# A nanobody against a DUF1844 domain-containing protein

The starting design is a nanobody that lays all three of its CDR loops across a largely helical surface of its target, a DUF1844 domain-containing protein from unclassified Deltaproteobacteria. The structures and binding effects described here all come from computation, and none has been measured.

Target sequence: MGKGPPSLGAPRFLDLVHSLQMGAMVGLGMIQGPGGKRPPVDLPGAKDAIDLLGVLQEKTKGNLTKEEEDVLREGLYHLRMGYMALMNAPPAGHEKGGNQR

Starting nanobody: DVQLVESGGGLVQPGGSLRLSCAASGDISSIWIMGWYRQAPGKQRELVATILSAGSTYYADSVKGRFTISRDNAKNTVYLQMNSLRPEDTAVYYCNALSVTSSSPGRQYWGQGTLVTVSS

Modelled complex:
């Protein structure tokens, strides 16, 4: 018997997911923060956001639309992969990008 | 590496429409997010719209209801349909892709930019 909160329209759940994913992405240095600047990497903060997304995935299992489920799954996949890449990033040569950041 | 090529910018009257295109090539299998940013002279670059590889879309409040982002996976091309254009939409529009791999924590790629001018 879930304490089922009031129905959160579809945008509100994905808004929560988006917020956590954005926080993780900024923390991993994947995207620019507010003001167009890239803040310093914050691995603990990013890990916290990623872990919370994992908790959301587990607690909502069976209760998501296909779109919501796919967004969470894909987001967790990419964020975890990015986190692991930072943990394994002592060699300099793997940072060749096509464009300047 | 990923290359992005924008097209579709131009001069349009207020209330008009334009469709921007962004064709992606190169190592595109690792792209998670594509989107559009814009930058007016003297202003910071701001997010306009994004589309995830899972298909979900997001819009800045200033363009919601007027702009639509979409993707043609067969052509690896993302579109920005811009309707009801206003002078404040005047900017250089940049396509962006976020790529994530096991050896790279995340890398943004940018196109060259395409100028949209909405003249009153």
């Amino acid at each position: 018997m879930g304490k089922g909160p009031p129905s959160l329209g579809a945008p509100r759940f994905l808004d929560l997911v988006h917020s956590l994913q954005m926080g993780a992405m900024v923390g991993l240095g994947m995207i620019q923060g507010p003001g167009g600047k890239r803040p310093p990497v914050d691995l603990p903060g990013a890990k916290d956001a990623i872990d919370l997304l994992g908790v959301l995935q587990e607690k909502t299992k069976g209760n998501l639309t296909k779109e919501e489920e796919d967004v969470l799954r894909e987001g967790l996949y990419h964020l975890r992969m990015g986190y692991m890449a930072l943990m394994n990033a002592p060699p300099a040569g793997h940072e060749k990008g096509g464009n300047q950041r | 590496d990923v290359q992005l090529v924008e097209s579709g910018g131009g001069l349009v009257q207020p209330g008009g429409s334009l469709r921007l295109s962004c064709a992606a090539s190169g190592d595109i299998s690792s792209i998670w997010i594509m989107g559009w940013y814009r930058q007016a002279p003297g202003k910071q670059r701001e997010l306009v719209a994004t589309i995830l590889s899972a298909g979900s879309t997001y819009y800045a409040d200033s363009v919601k209801g007027r702009f639509t982002i979409s993707r043609d996976n067969a052509k690896n091309t993302v579109y920005l349909q811009m309707n009801s254009l206003r002078p404040e939409d005047t900017a250089v529009y940049y396509c962006n892709a976020l790529s994530v791999t096991s050896s790279s924590p995340g890398r943004q790629y940018w196109g060259q930019g395409t100028l949209v001018t909405v003249s009153s």

Residues are numbered sequentially along each chain, without an antibody numbering scheme. In CDR1, W32 lies against target residues M25, E74, G75, H78 and L79, while its neighbor I33 also meets target M25. In CDR2, S53 and the backbone of A54 hydrogen-bond to target E74, and S56 to target E67. Binder L52 rests on target V71, A54 on target D70 and V71, and Y58 on target H18.

CDR3 covers mostly nonpolar ground. Its L98 and Q108 meet M30 and I31, respectively, in a target loop. Binder V100 spans target M30, H78 and M81, S102 adjoins target M81, and P105 sits on target A85 and L86.

Each variant is made from, and compared with, the best design so far, called the incumbent. Edits always refer to the binder.

## CDR2 and the aromatic contacts

The variant S53A is strongly disfavored by the calculation. Serine offers a hydroxyl to the carboxylate of target E74, alanine has none, and the variant cannot be placed on the target with confidence. The hydroxyl may help to locate CDR2 or to hold its shape, but without a dependable structure this remains an inference.

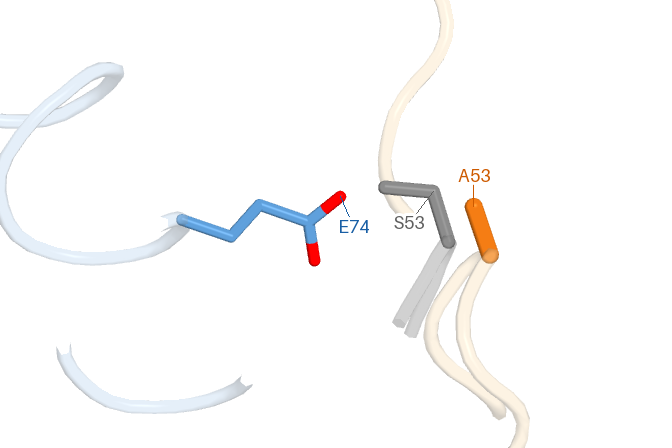
S53A near target E74, with the variant laid onto the earlier design's pose; the old side chain is gray, the new one orange and the target's residues blue. Throughout, dashed lines are the polar contacts of just the one model drawn; the text counts only contacts that most of the models share.

With L52I and R107K together, computed binding goes up, and this variant becomes the incumbent. Isoleucine touches target V71 just as leucine does, and neither arginine nor lysine at 107 holds a steady contact with the target. Both edits are conservative, and the contacts neither explain the gain nor assign it to one of them. The hydrogen bond from binder S53 to target E74 actually drops out, so its loss alone may not account for the S53A result.

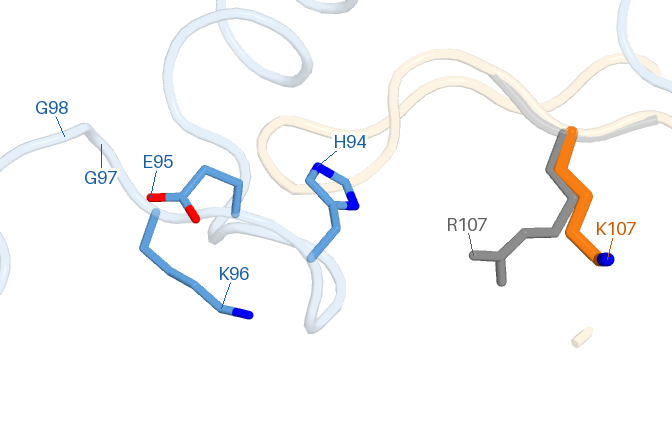
R107K, shown with target residues H94, E95, K96, G97 and G98.

Pairing W32L with Y58I makes predicted binding much weaker. In the incumbent, the broad indole of W32 covers target M25, G75, H78 and L79, and the ring of Y58 meets target H18. With aliphatic side chains in both places, no reliable arrangement of the complex emerges. The loss of flat aromatic surface is a plausible cause, though the share of each edit is unknown.

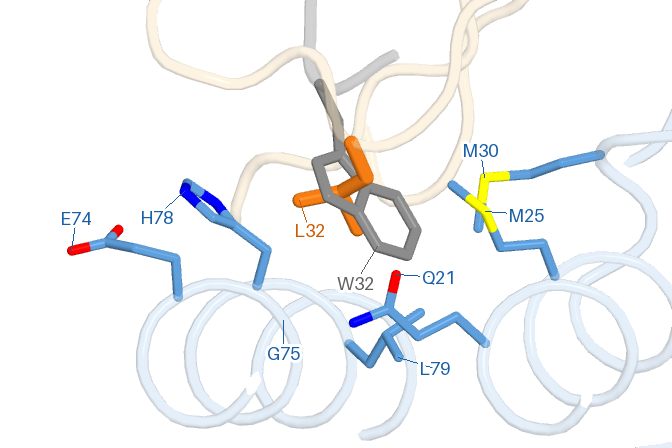
W32L among target residues including M25, G75, H78 and L79.

## CDR3 and the target loop

Q108I is predicted to weaken binding sharply. The glutamine lies against target I31, which might seem to invite a hydrophobic partner, yet the isoleucine variant finds no well-defined position on the target. Isoleucine branches close to the backbone and has no polar tip, so it may lack the reach of glutamine or disturb the base of CDR3.

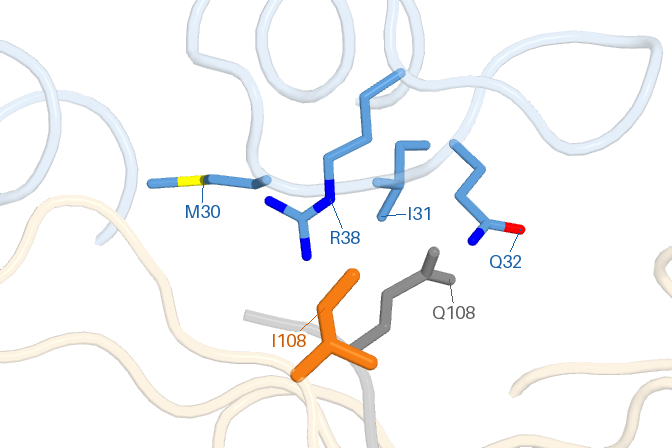
Q108I beside target M30, I31, Q32 and R38.

Computed binding also falls steeply for L98T with S103V. Threonine keeps the contact that leucine makes with target M30 and adds a hydrogen bond to that residue's backbone, while valine at 103 gives up the serine's faint touch on target A85. The whole binder shifts, and across the interface I52 leaves target V71 and S56 leaves target E67. One new hydrogen bond apparently cannot pay for a disturbed fit, whichever edit causes the movement.

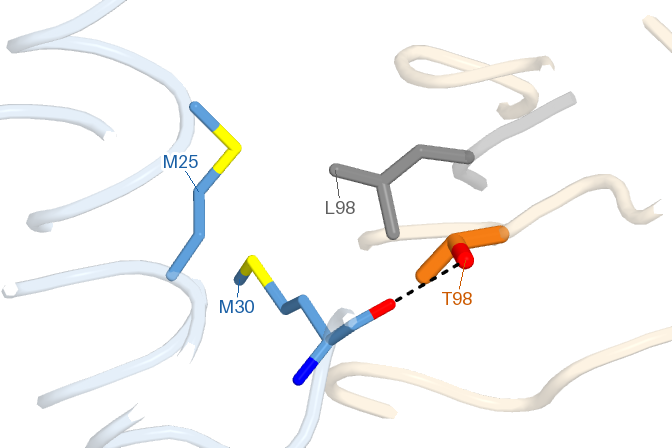
L98T with target M25 and M30.

The single edit L98M makes the modelled interaction weaker. Methionine still meets target M30, and in CDR2 one hydrogen bond is exchanged for another: S53 regains target E74 as S56 loses its bond to target E67. These contacts give no clear reason for the decline, although the compact, branched leucine may fill this space better than a flexible chain.

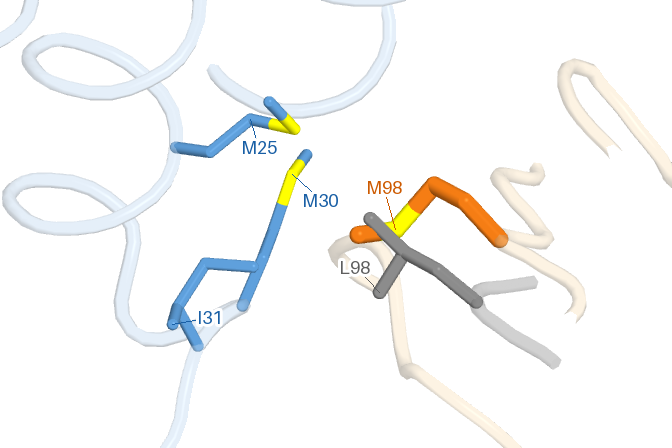
L98M near target M25, M30 and I31.

The calculation heavily disfavors S102G combined with Q108A. These edits trim the side chains that touch target M81 and I31, respectively, and the model no longer settles on a trustworthy complex. Glycine could also loosen CDR3. The two effects cannot be separated, but neither replacement tried for Q108 appears in a favored variant.

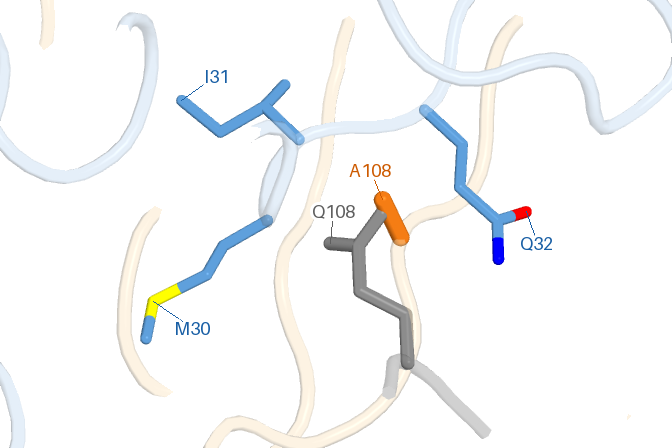
Q108A alongside target M30, I31 and Q32.

## CDR1 and the neighboring CDR2 serines

Predicted binding is weaker with I33F. Phenylalanine contacts target M25, as isoleucine does, and binder S53 recovers its hydrogen bond to target E74. Aromatic rings often pair well with methionine, but this one acquires no additional partner, and its bulk may suit the space beside binder W32 less well.

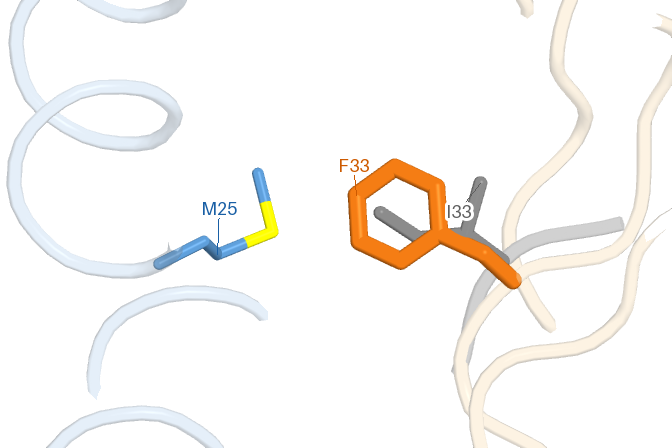
I33F next to target M25.

When W32L is combined with S53T, the modelled interaction gets far weaker. Leucine replaces the indole that spreads over target M25, G75, H78 and L79, and threonine adds a methyl group to a serine that only grazes target E74 in the incumbent. The binder's placement becomes uncertain. Both variants containing W32L behave this way, which casts suspicion on the loss of tryptophan, although that edit is never tested alone.

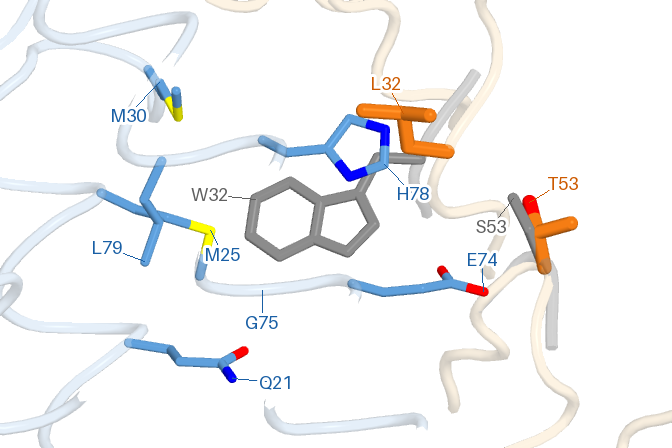
W32L and S53T, with the variant laid onto the earlier design's pose, near target residues including M25, E74, H78 and L79.

I33Y together with S56L brings a large drop in computed binding. Tyrosine at 33 keeps target M25 and extends to target I31. Leucine at 56 gives up the serine's hydrogen bond and contact with target E67, lying instead against target L14 and V71. Binder S53 also bonds to target E74, and A54 gains target V71, so a shortage of contacts is not the explanation. The I33F result suggests that a ring at 33 bears part of the cost, leaving the effect of S56L unresolved.

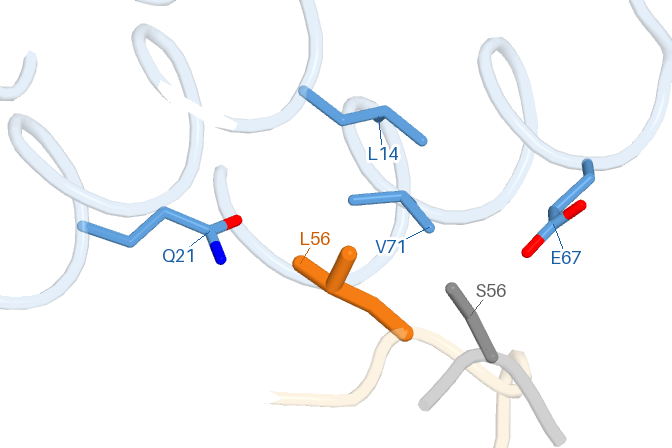
S56L among target L14, Q21, E67 and V71.

## The CDR3 tip and the target helices

The pair S103I and P105M is predicted to weaken binding greatly. In the incumbent, S103 just brushes target A85, and P105 rests on target A85 and L86. Larger hydrophobic side chains could in principle cover more of this patch, but the variant yields no dependable binding geometry. Proline restricts the backbone, so its removal may unsettle the loop, or the added bulk may simply not fit.

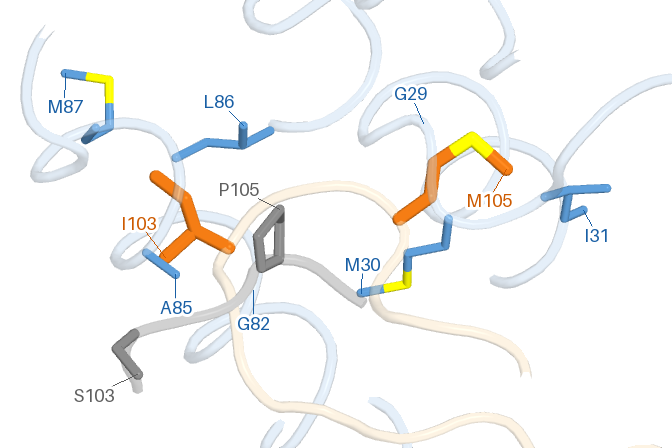
P105M and S103I, with the variant laid onto the earlier design's pose, near target residues including G82, A85 and L86.

I52Q with S102R makes predicted binding stronger, and both edits pass into the new incumbent. Glutamine at 52 trades the nonpolar contact with target V71 for a hydrogen bond to target Q21, a natural match between amides. Arginine at 102 keeps the contact with target M81, to which it can offer a long aliphatic stem.

The rest of CDR2 adjusts as well. Binder A54 and S56 now touch target V71, S53 bonds to target E74, and S56 parts from target E67. Gaining a polar partner while V71 stays covered is an attractive explanation, but neither edit can be credited alone.

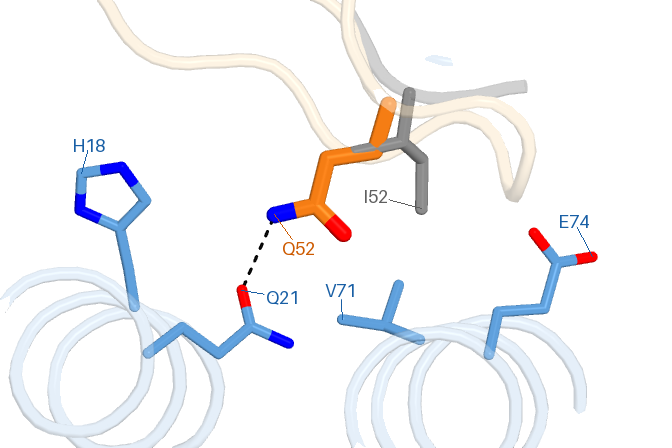
I52Q with target H18, Q21, V71 and E74.

Computed binding goes down markedly with Y58V and V100L. Valine at 58 still reaches target H18, though without a ring to lay against it. Leucine at 100 retains target M30 and H78 but loses M81, showing that a larger side chain need not touch more. Either the smaller surface at 58 or the altered shape at 100 could be responsible.

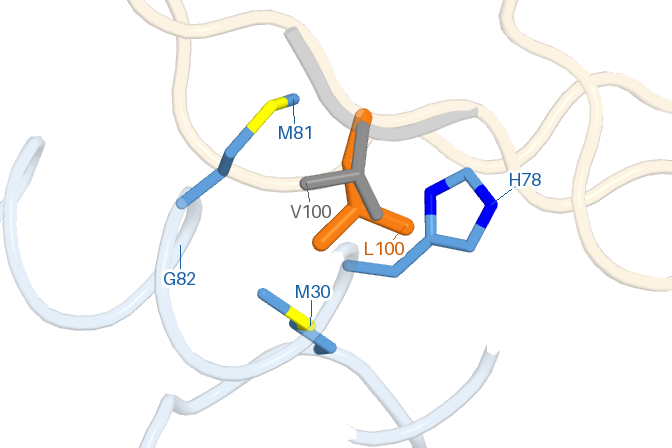
V100L beside target M30, H78, M81 and G82.

## The margins of the interface

G106A leaves predicted binding essentially unchanged, and the edit is not carried forward. The added methyl turns a marginal contact with target M30 into a fuller one, while neighboring binder P105 loses target G82 and A85. The gain and the loss may roughly cancel.

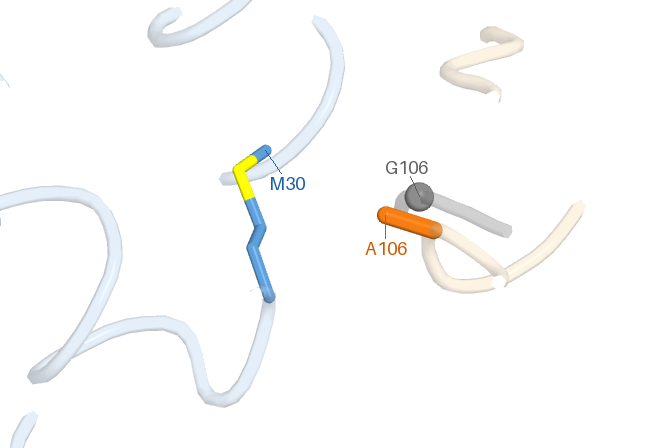
G106A next to target M30.

The calculation is about indifferent to I28T, so the incumbent stands. Neither side chain at this CDR1 position makes a lasting contact with the target, which fits its tolerance of a smaller, more polar residue.

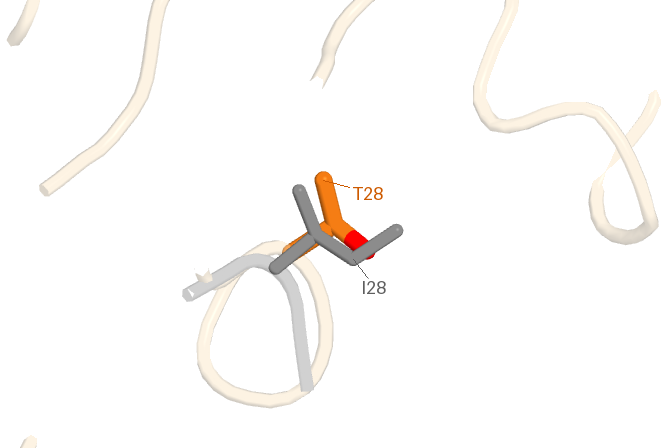
I28T, with no target residue close enough to be drawn.

With S104Y and G106S, the modelled interaction gets much weaker. Tyrosine at 104 only skims target A85, as serine does, and the new serine at 106 comes against target M30. The binder shifts, and P105 loses target G82, A85 and L86. Since G106A gives up part of this proline contact at little predicted cost, the fuller detachment and the overall movement seem the likelier problem. Which edit drives them is unknown.

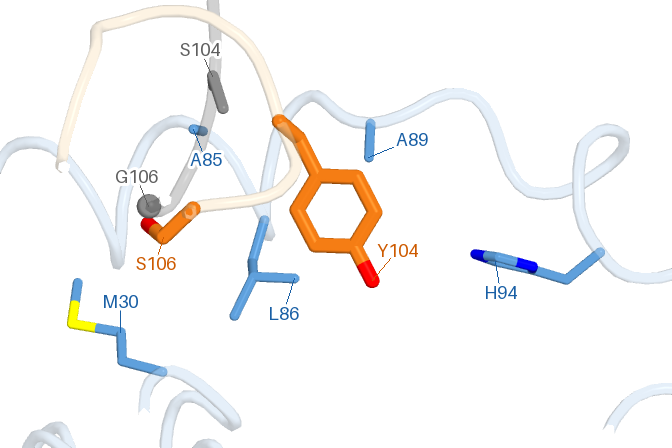
S104Y and G106S near target M30, A85, L86, A89 and H94.

S56Y is favored by the calculation and becomes the incumbent. Where serine touches only target V71, tyrosine keeps that contact, extends over target L14 and H18, and hydrogen-bonds to target D15. As a lone edit, it earns the credit. The site appears to suit a long, flat side chain with a polar tip. Leucine also reaches target L14 and V71 in the earlier variant, but it cannot make that hydrogen bond, and its pairing with I33Y prevents a direct comparison.

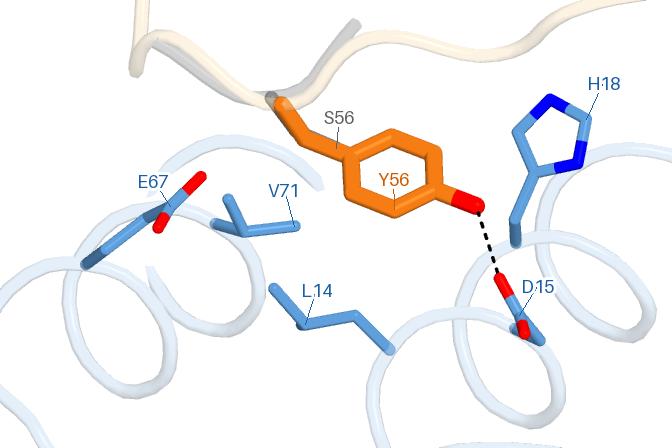
S56Y among target L14, D15, H18, E67 and V71.

## The assembled interface

The best design overall carries L52Q, S56Y, S102R and R107K relative to the start, with position 52 having passed through isoleucine. Its predicted binding is much stronger than that of the starting design, and its interface is modelled with confidence. The unedited framework also takes part: binder Q44 hydrogen-bonds to the backbone of target G35, and binder R45 to target Q32.

Final nanobody: DVQLVESGGGLVQPGGSLRLSCAASGDISSIWIMGWYRQAPGKQRELVATIQSAGYTYYADSVKGRFTISRDNAKNTVYLQMNSLRPEDTAVYYCNALSVTRSSPGKQYWGQGTLVTVSS

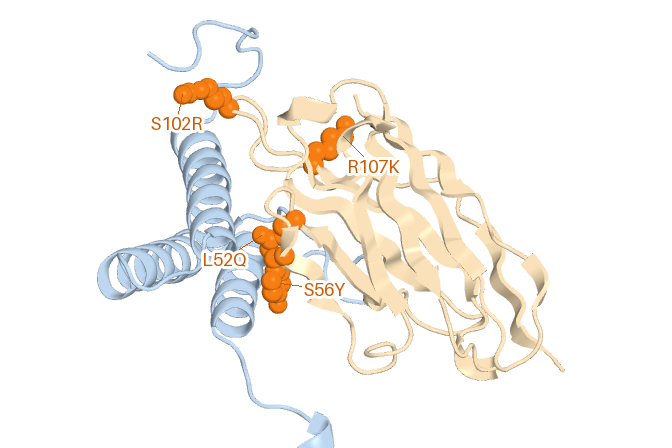
The whole final complex, with the target in pale blue, the binder in pale orange and the side chains that differ from the start as orange spheres.

The predictions favor a binder that keeps a closely fitted, mostly nonpolar center. That means a broad aromatic at 32 over target M25, G75, H78 and L79, with compact aliphatic residues nearby: I33 on target M25, L98 on target M30, and V100 across target M30, H78 and M81. In CDR3 they also favor keeping Q108 against target I31 and P105 on the helical patch around target L86. The support for W32, V100 and P105 comes only from paired edits.

In CDR2, the predictions favor side chains that can hydrogen-bond. Tyrosine at 56 gives the clearest gain, covering target L14, H18 and V71 while reaching target D15. It is accompanied by serine at 53 near target E74, glutamine at 52 opposite target Q21, and the ring of Y58 on target H18. Arginine at 102 and lysine at 107 belong to favored variants, though their individual value is unknown.

The calculations argue against rings at 33, alanine at 53, methionine at 98 and isoleucine at 108. They also disfavor the tested combinations that remove the aromatics at 32 or 58 or add bulk to the CDR3 tip. On this target, extra hydrophobicity or an extra hydrogen bond is not enough to strengthen predicted binding, and the favored changes leave the central fit intact.